Interviewer: What chemical problem does this site pose?

Designer: The target, tRNA1(Val) (adenine(37)-N6)-methyltransferase from Bacteroidota, presents a helix beside several strands, where greasy side chains lie among charges and backbone polar groups. A binder has to cover the former without leaving the latter buried and unpaired. Every structure and every effect on binding here comes from computation rather than experiment.

Interviewer: The target sequence is: MSHPFFQFKQFTVFHDRCAMKVGIDGVTLGAWTPVDNAKKILDIGTGTGLIALMLAQRSTAEIDALDIDKQAIEQARFNVENSAWKNRIRLFETSLQEYHSVCTTAYDVLVCNPPYFINSKKSPIVARNMARHAESLTHEELIDLSFDLLKPDGTLCVILPVEEGLQAISHALASNWYAHQMVFVFPKPAAKAKRLLIQLGKKEKITRISRLAIETEQRHEYTDEYKNLVKNFYLKL

The starting minibinder, of 69 residues, is: MKKKKKKRKKRKKKKGGKTKKNDKKFQRALKKLKEFADLINYGNYSEQAKLMRELLELMRELFKKSKKK

Predicted complex (target, then binder):
């Protein structure tokens, strides 16, 4: 049986009570998201609470975390209650659409690791659930609703597959956003980029474009840049 | 609240209602962005990043002019 948890230096994430597991995209986004001087953060689609916990470690912010899935929220509550930051993280079982309609809080940072699943190898029940989640929040809807939830200096940070990320950036540019950062994420230096880390903001800035390779060409060996990014989280590098 | 809901609904409707014209400009811009992104994989990184930034600024200016009409 695989481990029911993933242990980090300062906290542990259990994932035995829901379908979600700790994955490289969530860790990378949580470690990368700029949160300097942030006081209010919203984690959209929190799942196990992984990103909320990582951002609590990296900041002094109050963190609100949303998920539509009851089992995800139950798992996240367990992980948050067993962490050093339970008094700074609030959990809400809700959709972003519902939250947007009632929320009066403005945030410094919104963060989201949106789902992008392929259902060809799953049971009809699992495929139906994944399709329902995918239809609950589009990339365009995430961007549009986030605009209203951000302070003037606030930013939205996401990780997406490259093609979807380029579509999201194009939508944002047509919708009064500025792209502050684009990070092309490579599994290995010689491979094609598989992910984009994207920071969008309301104020004009020169876009910083960069690369991040996760592993070297050697199997199971992180690059120095990736080690530096996640050094305060992973036990073994 | 009513103004906020009307603004949000109008914003979504406005984007959907302009799909044909914005779709052509949007799709051309997206195609160019994809081509430049592919060059990040193969070319001199510094030069490709510069070209990508220039494209993003041109896309934003294009969309800004379209909104004023």
């Amino acid at each position: 049986m695989s481990h029911p948890f993933f242990q980090f230096k300062q906290f542990t994430v259990f994932h035995d009570r829901c379908a979600m597991k700790v994955g490289i995209d969530g860790v990378t986004l949580g470690a990368w998201t700029p949160v300097d001087n942030a006081k209010k953060i919203l984690d959209i689609g929190t799942g196990t609470g992984l990103i909320a916990l990582m951002l609590a470690q990296r900041s002094t912010a109050e963190i609100d975390a949303l998920d539509i899935d009851k089992q995800a929220i139950e798992q996240a509550r367990f992980n948050v209650e067993n962490s050093a930051w339970k008094n700074r993280i609030r959990l809400f079982e809700t959709s972003l659409q519902e939250y947007h309609s009632v929320c009066t809080t403005a945030y410094d940072v919104l963060v989201c690791n949106p789902p992008y699943f392929i259902n060809s190898k799953k049971s009809p029940i699992v495929a139906r659930n994944m399709a329902r989640h995918a239809e609950s929040l589009t990339h365009e809807e995430l961007i549009d609703l986030s605009f209203d939830l951000l302070k003037p200096d606030g930013t939205l940070c996401v990780i997406l597959p490259v093609e979807e990320g380029l579509q999201a950036i194009s939508h944002a540019l047509a919708s009064n956003w500025y792209a502050h950062q684009m990070v092309f994420v490579f599994p290995k230096p010689a491979a094609k980029a598989k992910r984009l880390l994207i920071q969008l903001g309301k104020k004009e800035k020169i876009t910083r474009i960069s690369r991040l390779a996760i592993e070297t060409e050697q199997r199971h060996e992180y690059t120095d840049e990736y080690k530096n990014l996640v050094k305060n989280f992973y036990l073994k590098l | 609240m009513k103004k906020k809901k009307k603004k949000r609904k109008k914003r979504k409707k406005k984007k959907g209602g302009k799909t044909k014209k914005n779709d052509k400009k949007f799709q051309r811009a997206l195609k160019k962005l994809k081509e430049f992104a592919d060059l990040i994989n193969y070319g001199n990184y510094s030069e490709q990043a510069k070209l990508m930034r220039e494209l993003l600024e041109l896309m934003r200016e294009l969309f800004k002019k379209s909104k004023k009409k």

Target residues in this discussion are numbered 100 or higher, and lower numbers belong to the binder. What do I40F and S46D do as a first step?

Designer: I40, in a binder loop, rests on target F184, while S46 in helix 3 has no steady partner. Predicted binding is stronger, so both edits enter the working design. F40 reaches F184, F186 and I209, and D46 stays free. The larger ring probably covers more hydrophobic surface, though the edits are not separated.

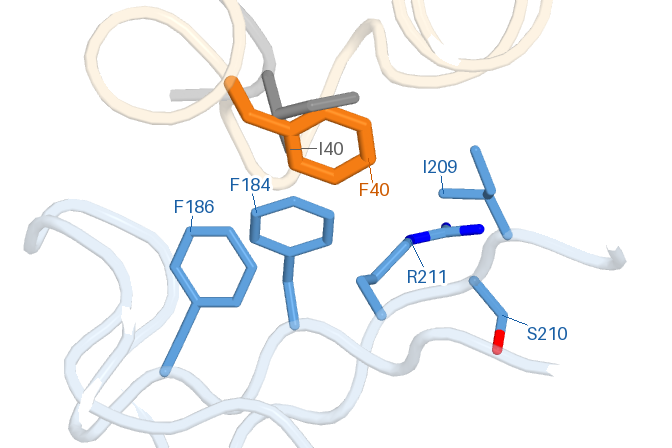
I40F is shown near F184, F186 and I209, with the old side chain gray, the new one orange and target residues blue. Dashes in these pictures mark polar contacts in a single prediction; the discussion ignores those that don't recur across predictions.

Interviewer: What about R11V, L30F and N41R?

Designer: R11 in helix 1 makes no lasting contact, L30 in helix 2 meets target S170, and loop residue N41 grazes F186. This is a better predicted binder, and all three edits are kept. F30 spreads over L166, Q167 and S170, R41 lies against K192, and V11 remains unengaged. Broader packing may explain the gain, but no single edit can take credit.

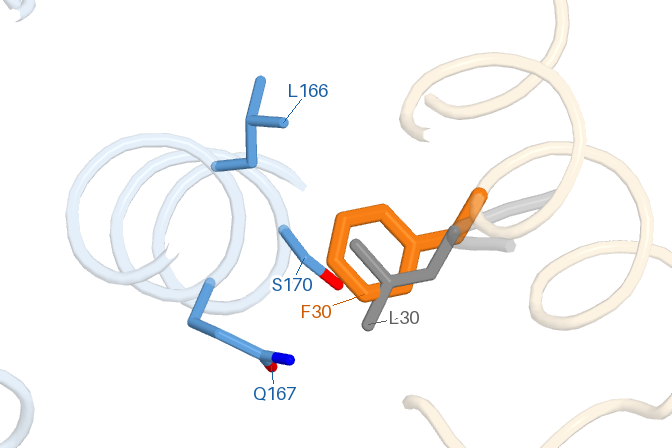
L30F is shown beside target L166, Q167 and S170.

Interviewer: And K6R with Y45R?

Designer: K6 in helix 1 just brushes target S101, and Y45 in the loop leans on R211. Predicted binding is far weaker, so the working design stands. There is no reliable pose to inspect. Repulsion between R45 and R211 is plausible, but only an inference.

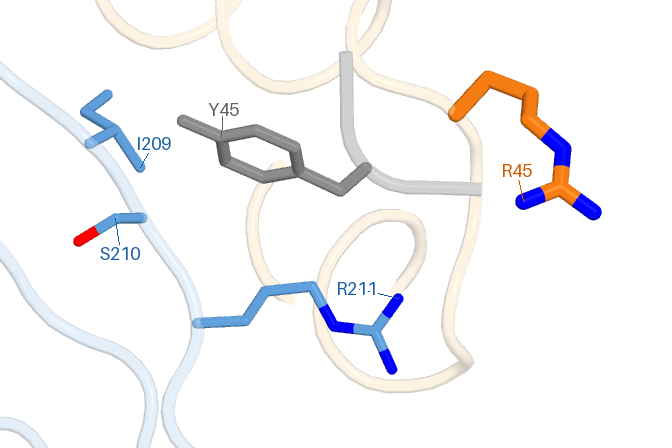
Y45R is shown with target I209, S210 and R211.

Interviewer: How do Y42Q and Y45Q fare?

Designer: Loop residue Y42 nestles among target F186, P189, R211, A213 and E225, with a hydrogen bond to E225 and a backbone hydrogen bond to R211. Y45 also touches R211. The pair greatly underperforms in silico and is dropped. The pose shifts, and Q42 only skims R211, although Q45 hydrogen-bonds to it. Losing the extensive packing of Y42 is the likeliest cost.

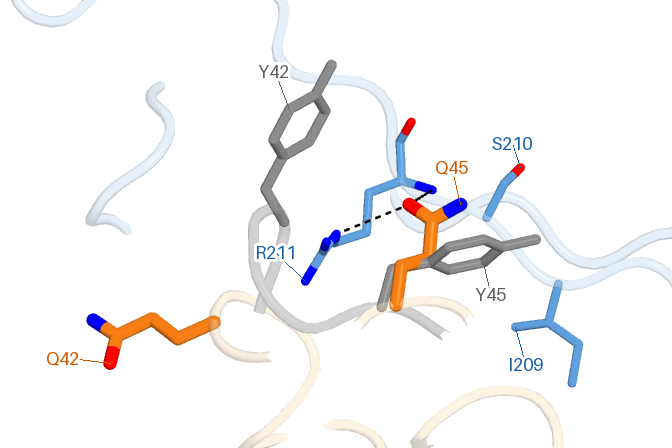
Y42Q and Y45Q appear near target I209, S210 and R211, with the old binder laid onto the new pose.

Interviewer: What happens with K5E and M59L?

Designer: K5 in helix 1 grazes target S101, and M59 in helix 3 lies across S170 and L173. Predicted binding is sharply reduced, and neither edit stays. The binder shifts, and neither new residue holds a contact. Branched leucine may lack methionine's flexible reach, though the charge reversal at position 5 could contribute.

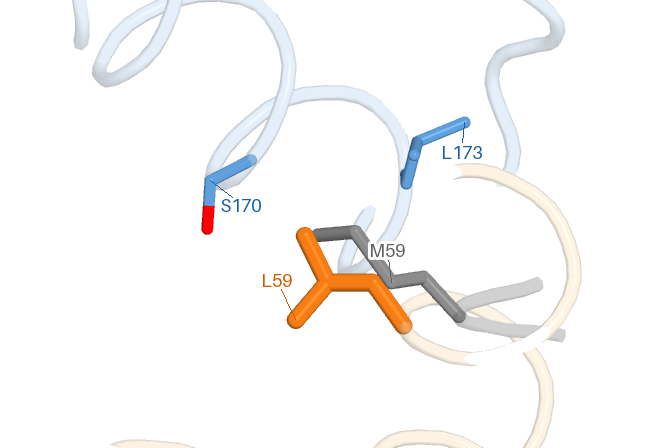
M59L is shown beside target S170 and L173.

Interviewer: And F26M with R41W?

Designer: F26 in helix 2 touches target L173, and R41 rests on K192. The result is a much poorer predicted binder and is set aside. M26 loses contact, while W41 still meets K192. The pose moves, breaking binder D38's salt bridge to K192 and binder R60's hydrogen bond to the L173 backbone. Either the lost ring or the added bulk could be responsible.

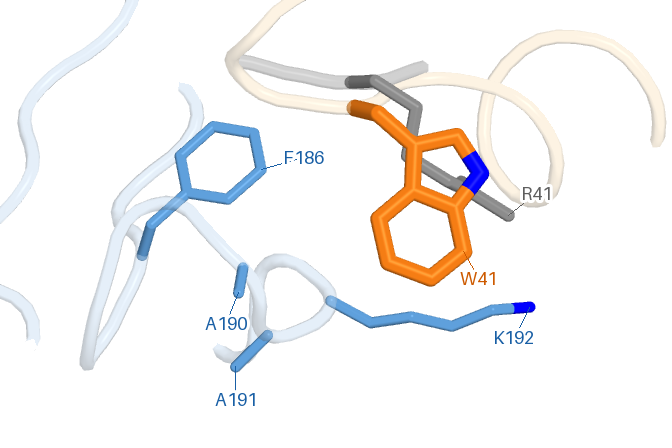
R41W is shown with target F186, A190, A191 and K192.

Interviewer: What comes of F30L and L56P?

Designer: F30 covers target L166, Q167 and S170, and L56 in helix 3 sits on M182 and T207. Predicted binding is essentially unchanged, so the working design stays. The pose is different, however, with L30 on S170 and L173, and P56 on I209. Proline tends to disrupt helices, and a tie in another pose says little about what the original interface tolerates.

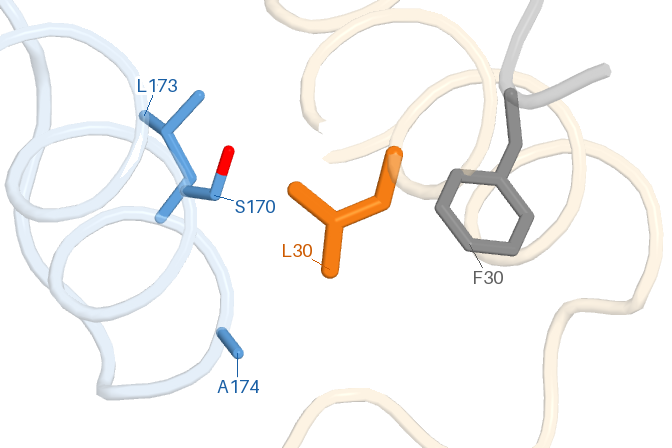
F30L appears near target S170, L173 and A174, with the old binder laid onto the new pose.

Interviewer: How about A49V and K67N?

Designer: Both are in helix 3, where A49 touches target I209 and K67 hydrogen-bonds to N176. Predicted binding is about the same, and the edits are not adopted. V49 still meets I209, but N67 has no partner. F40 also leaves I209, and R60 loses its bond to the L173 backbone, so these contacts seem dispensable here or are compensated.

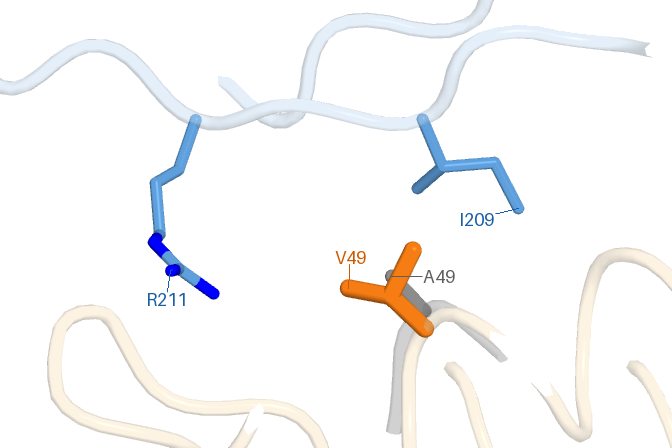
A49V is shown beside target I209 and R211.

Interviewer: What of K6Y with D38E?

Designer: K6 lightly touches target S101, and D38 in helix 2 pairs with K192. The variant ties with the working design in silico and is not kept. Y6 has no steady contact, and E38 preserves the salt bridge, suggesting that either acid can reach this flexible lysine.

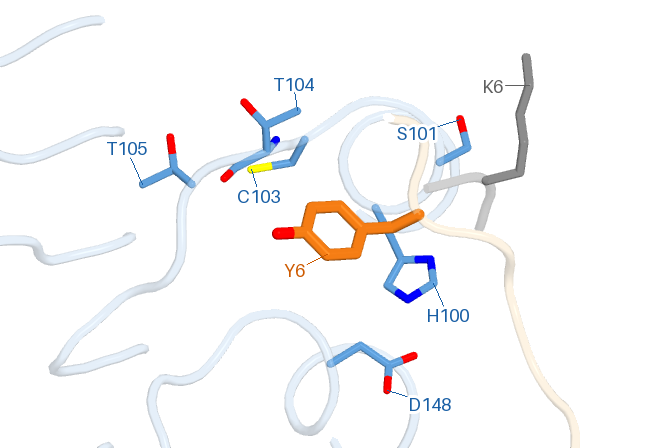
K6Y appears near target H100, S101 and C103, with the old binder laid onto the new pose.

Interviewer: And K6Y alongside F40L and F63Y?

Designer: Besides K6's glancing contact, F40 covers target F184, F186 and I209, and F63 in helix 3 meets A174 and N176. Predicted binding is roughly unchanged, so nothing carries forward. L40 retains F184 and F186, Y63 retains A174, and Y6 is free. Position 40 apparently can manage without an aromatic ring.

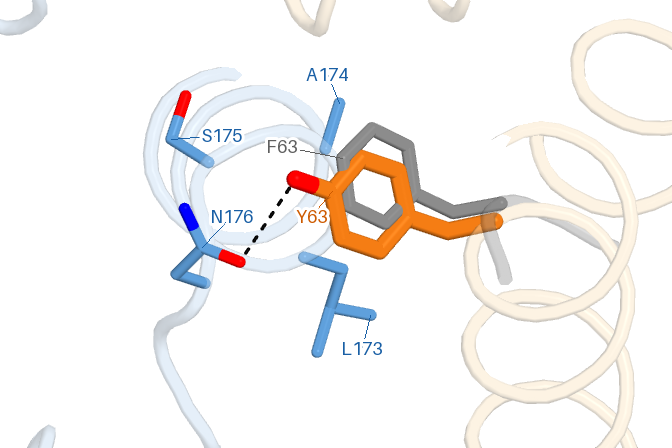
F63Y is shown with target L173, A174, S175 and N176.

Interviewer: What do K5Y and F26W bring?

Designer: K5 skims target S101, and F26 rests on L173. This is neither a better nor a poorer predicted binder, and the working design remains. Y5 is unengaged, while W26 hydrogen-bonds to S170 and contacts L173 and A174. Meanwhile L56 leaves M182 and R60 loses its bond to the L173 backbone, so gains and losses may cancel.

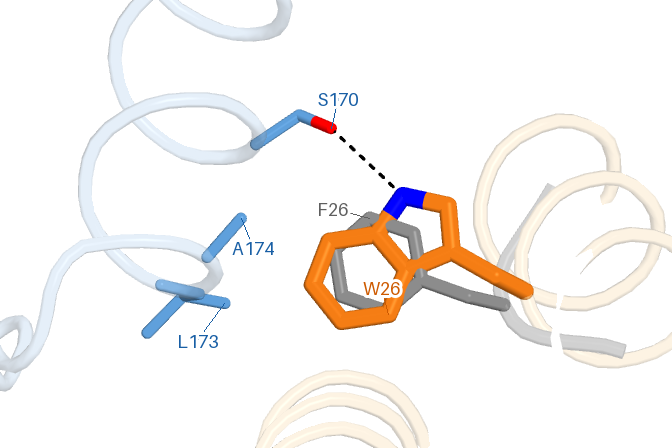
F26W is shown beside target S170, L173 and A174.

Interviewer: How does the step with N44D and R53Q go?

Designer: Loop residue N44 has no steady partner, and R53 in helix 3 lies on target T207 and I209. Predicted binding is improved, and both edits join the working design. D44 makes a backbone hydrogen bond to R211, while Q53 touches I206 and hydrogen-bonds to the T207 backbone. D46 now forms a salt bridge with R211, F40 trades F186 and I209 for R211, and Y45 disengages. Better polar pairing along this strand probably helps, with neither edit isolated.

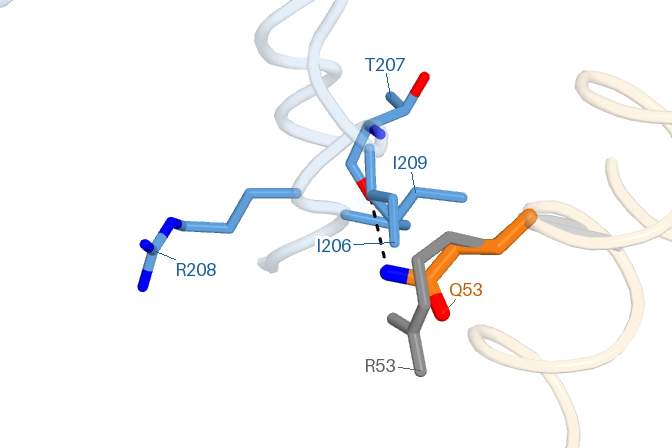
R53Q is shown with target I206, T207, R208 and I209.

Interviewer: What about Q27I and K69N?

Designer: Neither Q27 in helix 2 nor K69 at the binder's end holds a target contact. Predicted binding is weaker, and both edits are discarded. The new residues are also unengaged, yet D44 and D46 lose their bonds to R211, which hydrogen-bonds to Y45 instead. That rearrangement may be the cost, but the contacts do not explain how these edits cause it.

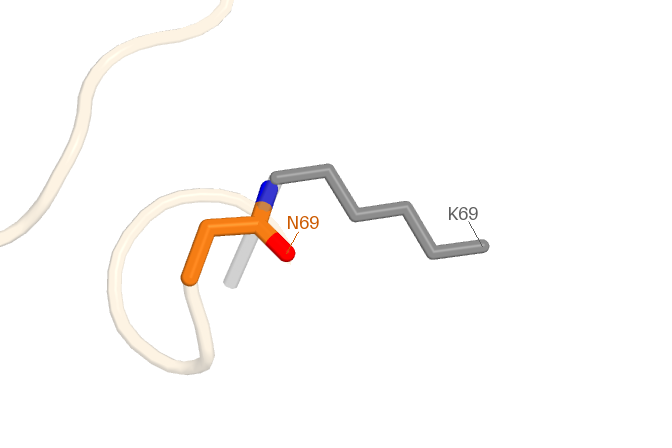
K69N is shown with no target residue close enough to draw.

Interviewer: And F30M with L56E?

Designer: F30 sits over target L166, Q167 and S170, and L56 touches T207. The variant underperforms in silico by a wide margin and is dropped. It adopts a different pose, with M30 on L166 alone and E56 against I209. Placing an acid on a greasy surface is probably costly, and losing the ring may add to that.

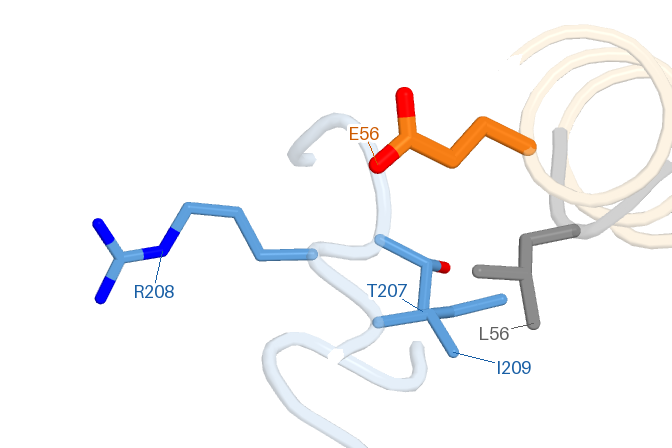
L56E appears near target T207, R208 and I209, with the old binder laid onto the new pose.

Interviewer: What follows from K10T, F26Y and Y45S?

Designer: K10 in helix 1 and Y45 have no steady contacts in the working design, and F26 only brushes target S170 and A174. Predicted binding is greatly reduced, so none is retained. Y26 hydrogen-bonds to S170, S45 grazes R211, and T10 is free. The salt bridges from D38 to K192 and D46 to R211 both disappear. Y45 might support the loop's shape, though this step cannot establish that.

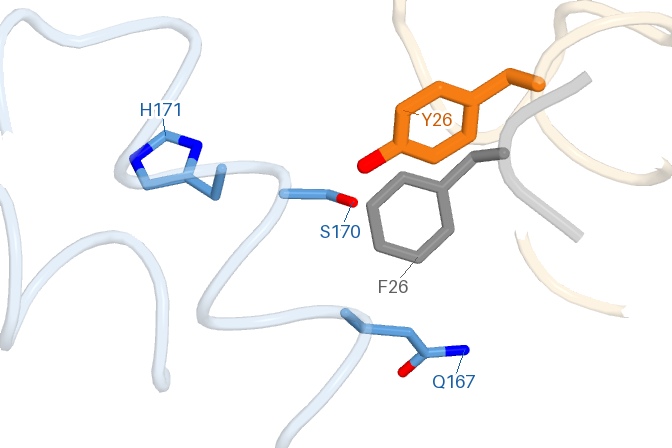
F26Y appears near target Q167, S170 and H171, with the old binder laid onto the new pose.

Interviewer: How do Q53L and R60Y fare?

Designer: Q53 touches target I206 and bonds to the T207 backbone. R60, also in helix 3, lies against L173 and Y178, hydrogen-bonding to Y178 and the L173 backbone. Predicted binding is much weaker, and the edits are left out. No trustworthy pose emerges. Leucine's side chain cannot hydrogen-bond and tyrosine cannot reproduce arginine's array of donors, so lost polar anchoring is a reasonable guess.

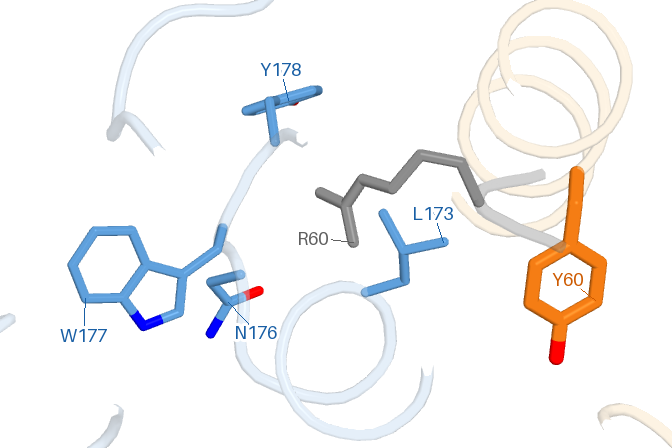
R60Y appears near target L173, N176, W177 and Y178, with the variant laid onto the earlier design's pose.

Interviewer: Which design comes out best overall?

Designer: The one carrying R11V, L30F, I40F, N41R, N44D, S46D and R53Q. It is a far better predicted binder than the start, with a confidently modelled interface. Its sequence is: MKKKKKKRKKVKKKKGGKTKKNDKKFQRAFKKLKEFADLFRYGDYDEQAKLMQELLELMRELFKKSKKK

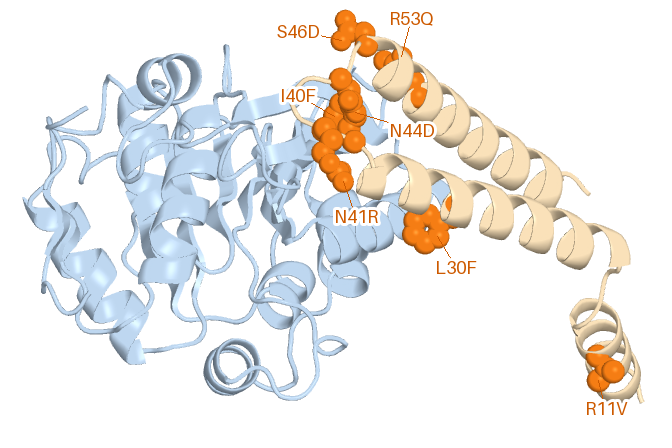
The final complex shows the target in pale blue and the binder in pale orange, with side chains that differ from the start as orange spheres.

Interviewer: So what does this target want from a binder?

Designer: The predictions favor hydrophobic cover on the target helix from L166 to A174, supplied by binder F30, L33, A37, M59 and F63. On the strands, they favor a large hydrophobe at 40 against F184, nonpolar residues at 49 and 52 against I209, and tyrosine at 42 reaching F186 and E225. Around that packing, they favor acids at 38 and 46 for K192 and R211, a backbone hydrogen bond from D44 to R211, and donors like Q53 and R60 for the target backbone.

They disfavor replacing the loop tyrosines with glutamine, arginine or serine, putting an acid at 56 or leucine at 59, and swapping out Q53 and R60 together. Because the edits come in groups, each preference is an inference. An added contact, such as a hydrogen bond from position 26 to S170, need not improve predicted binding when others are lost.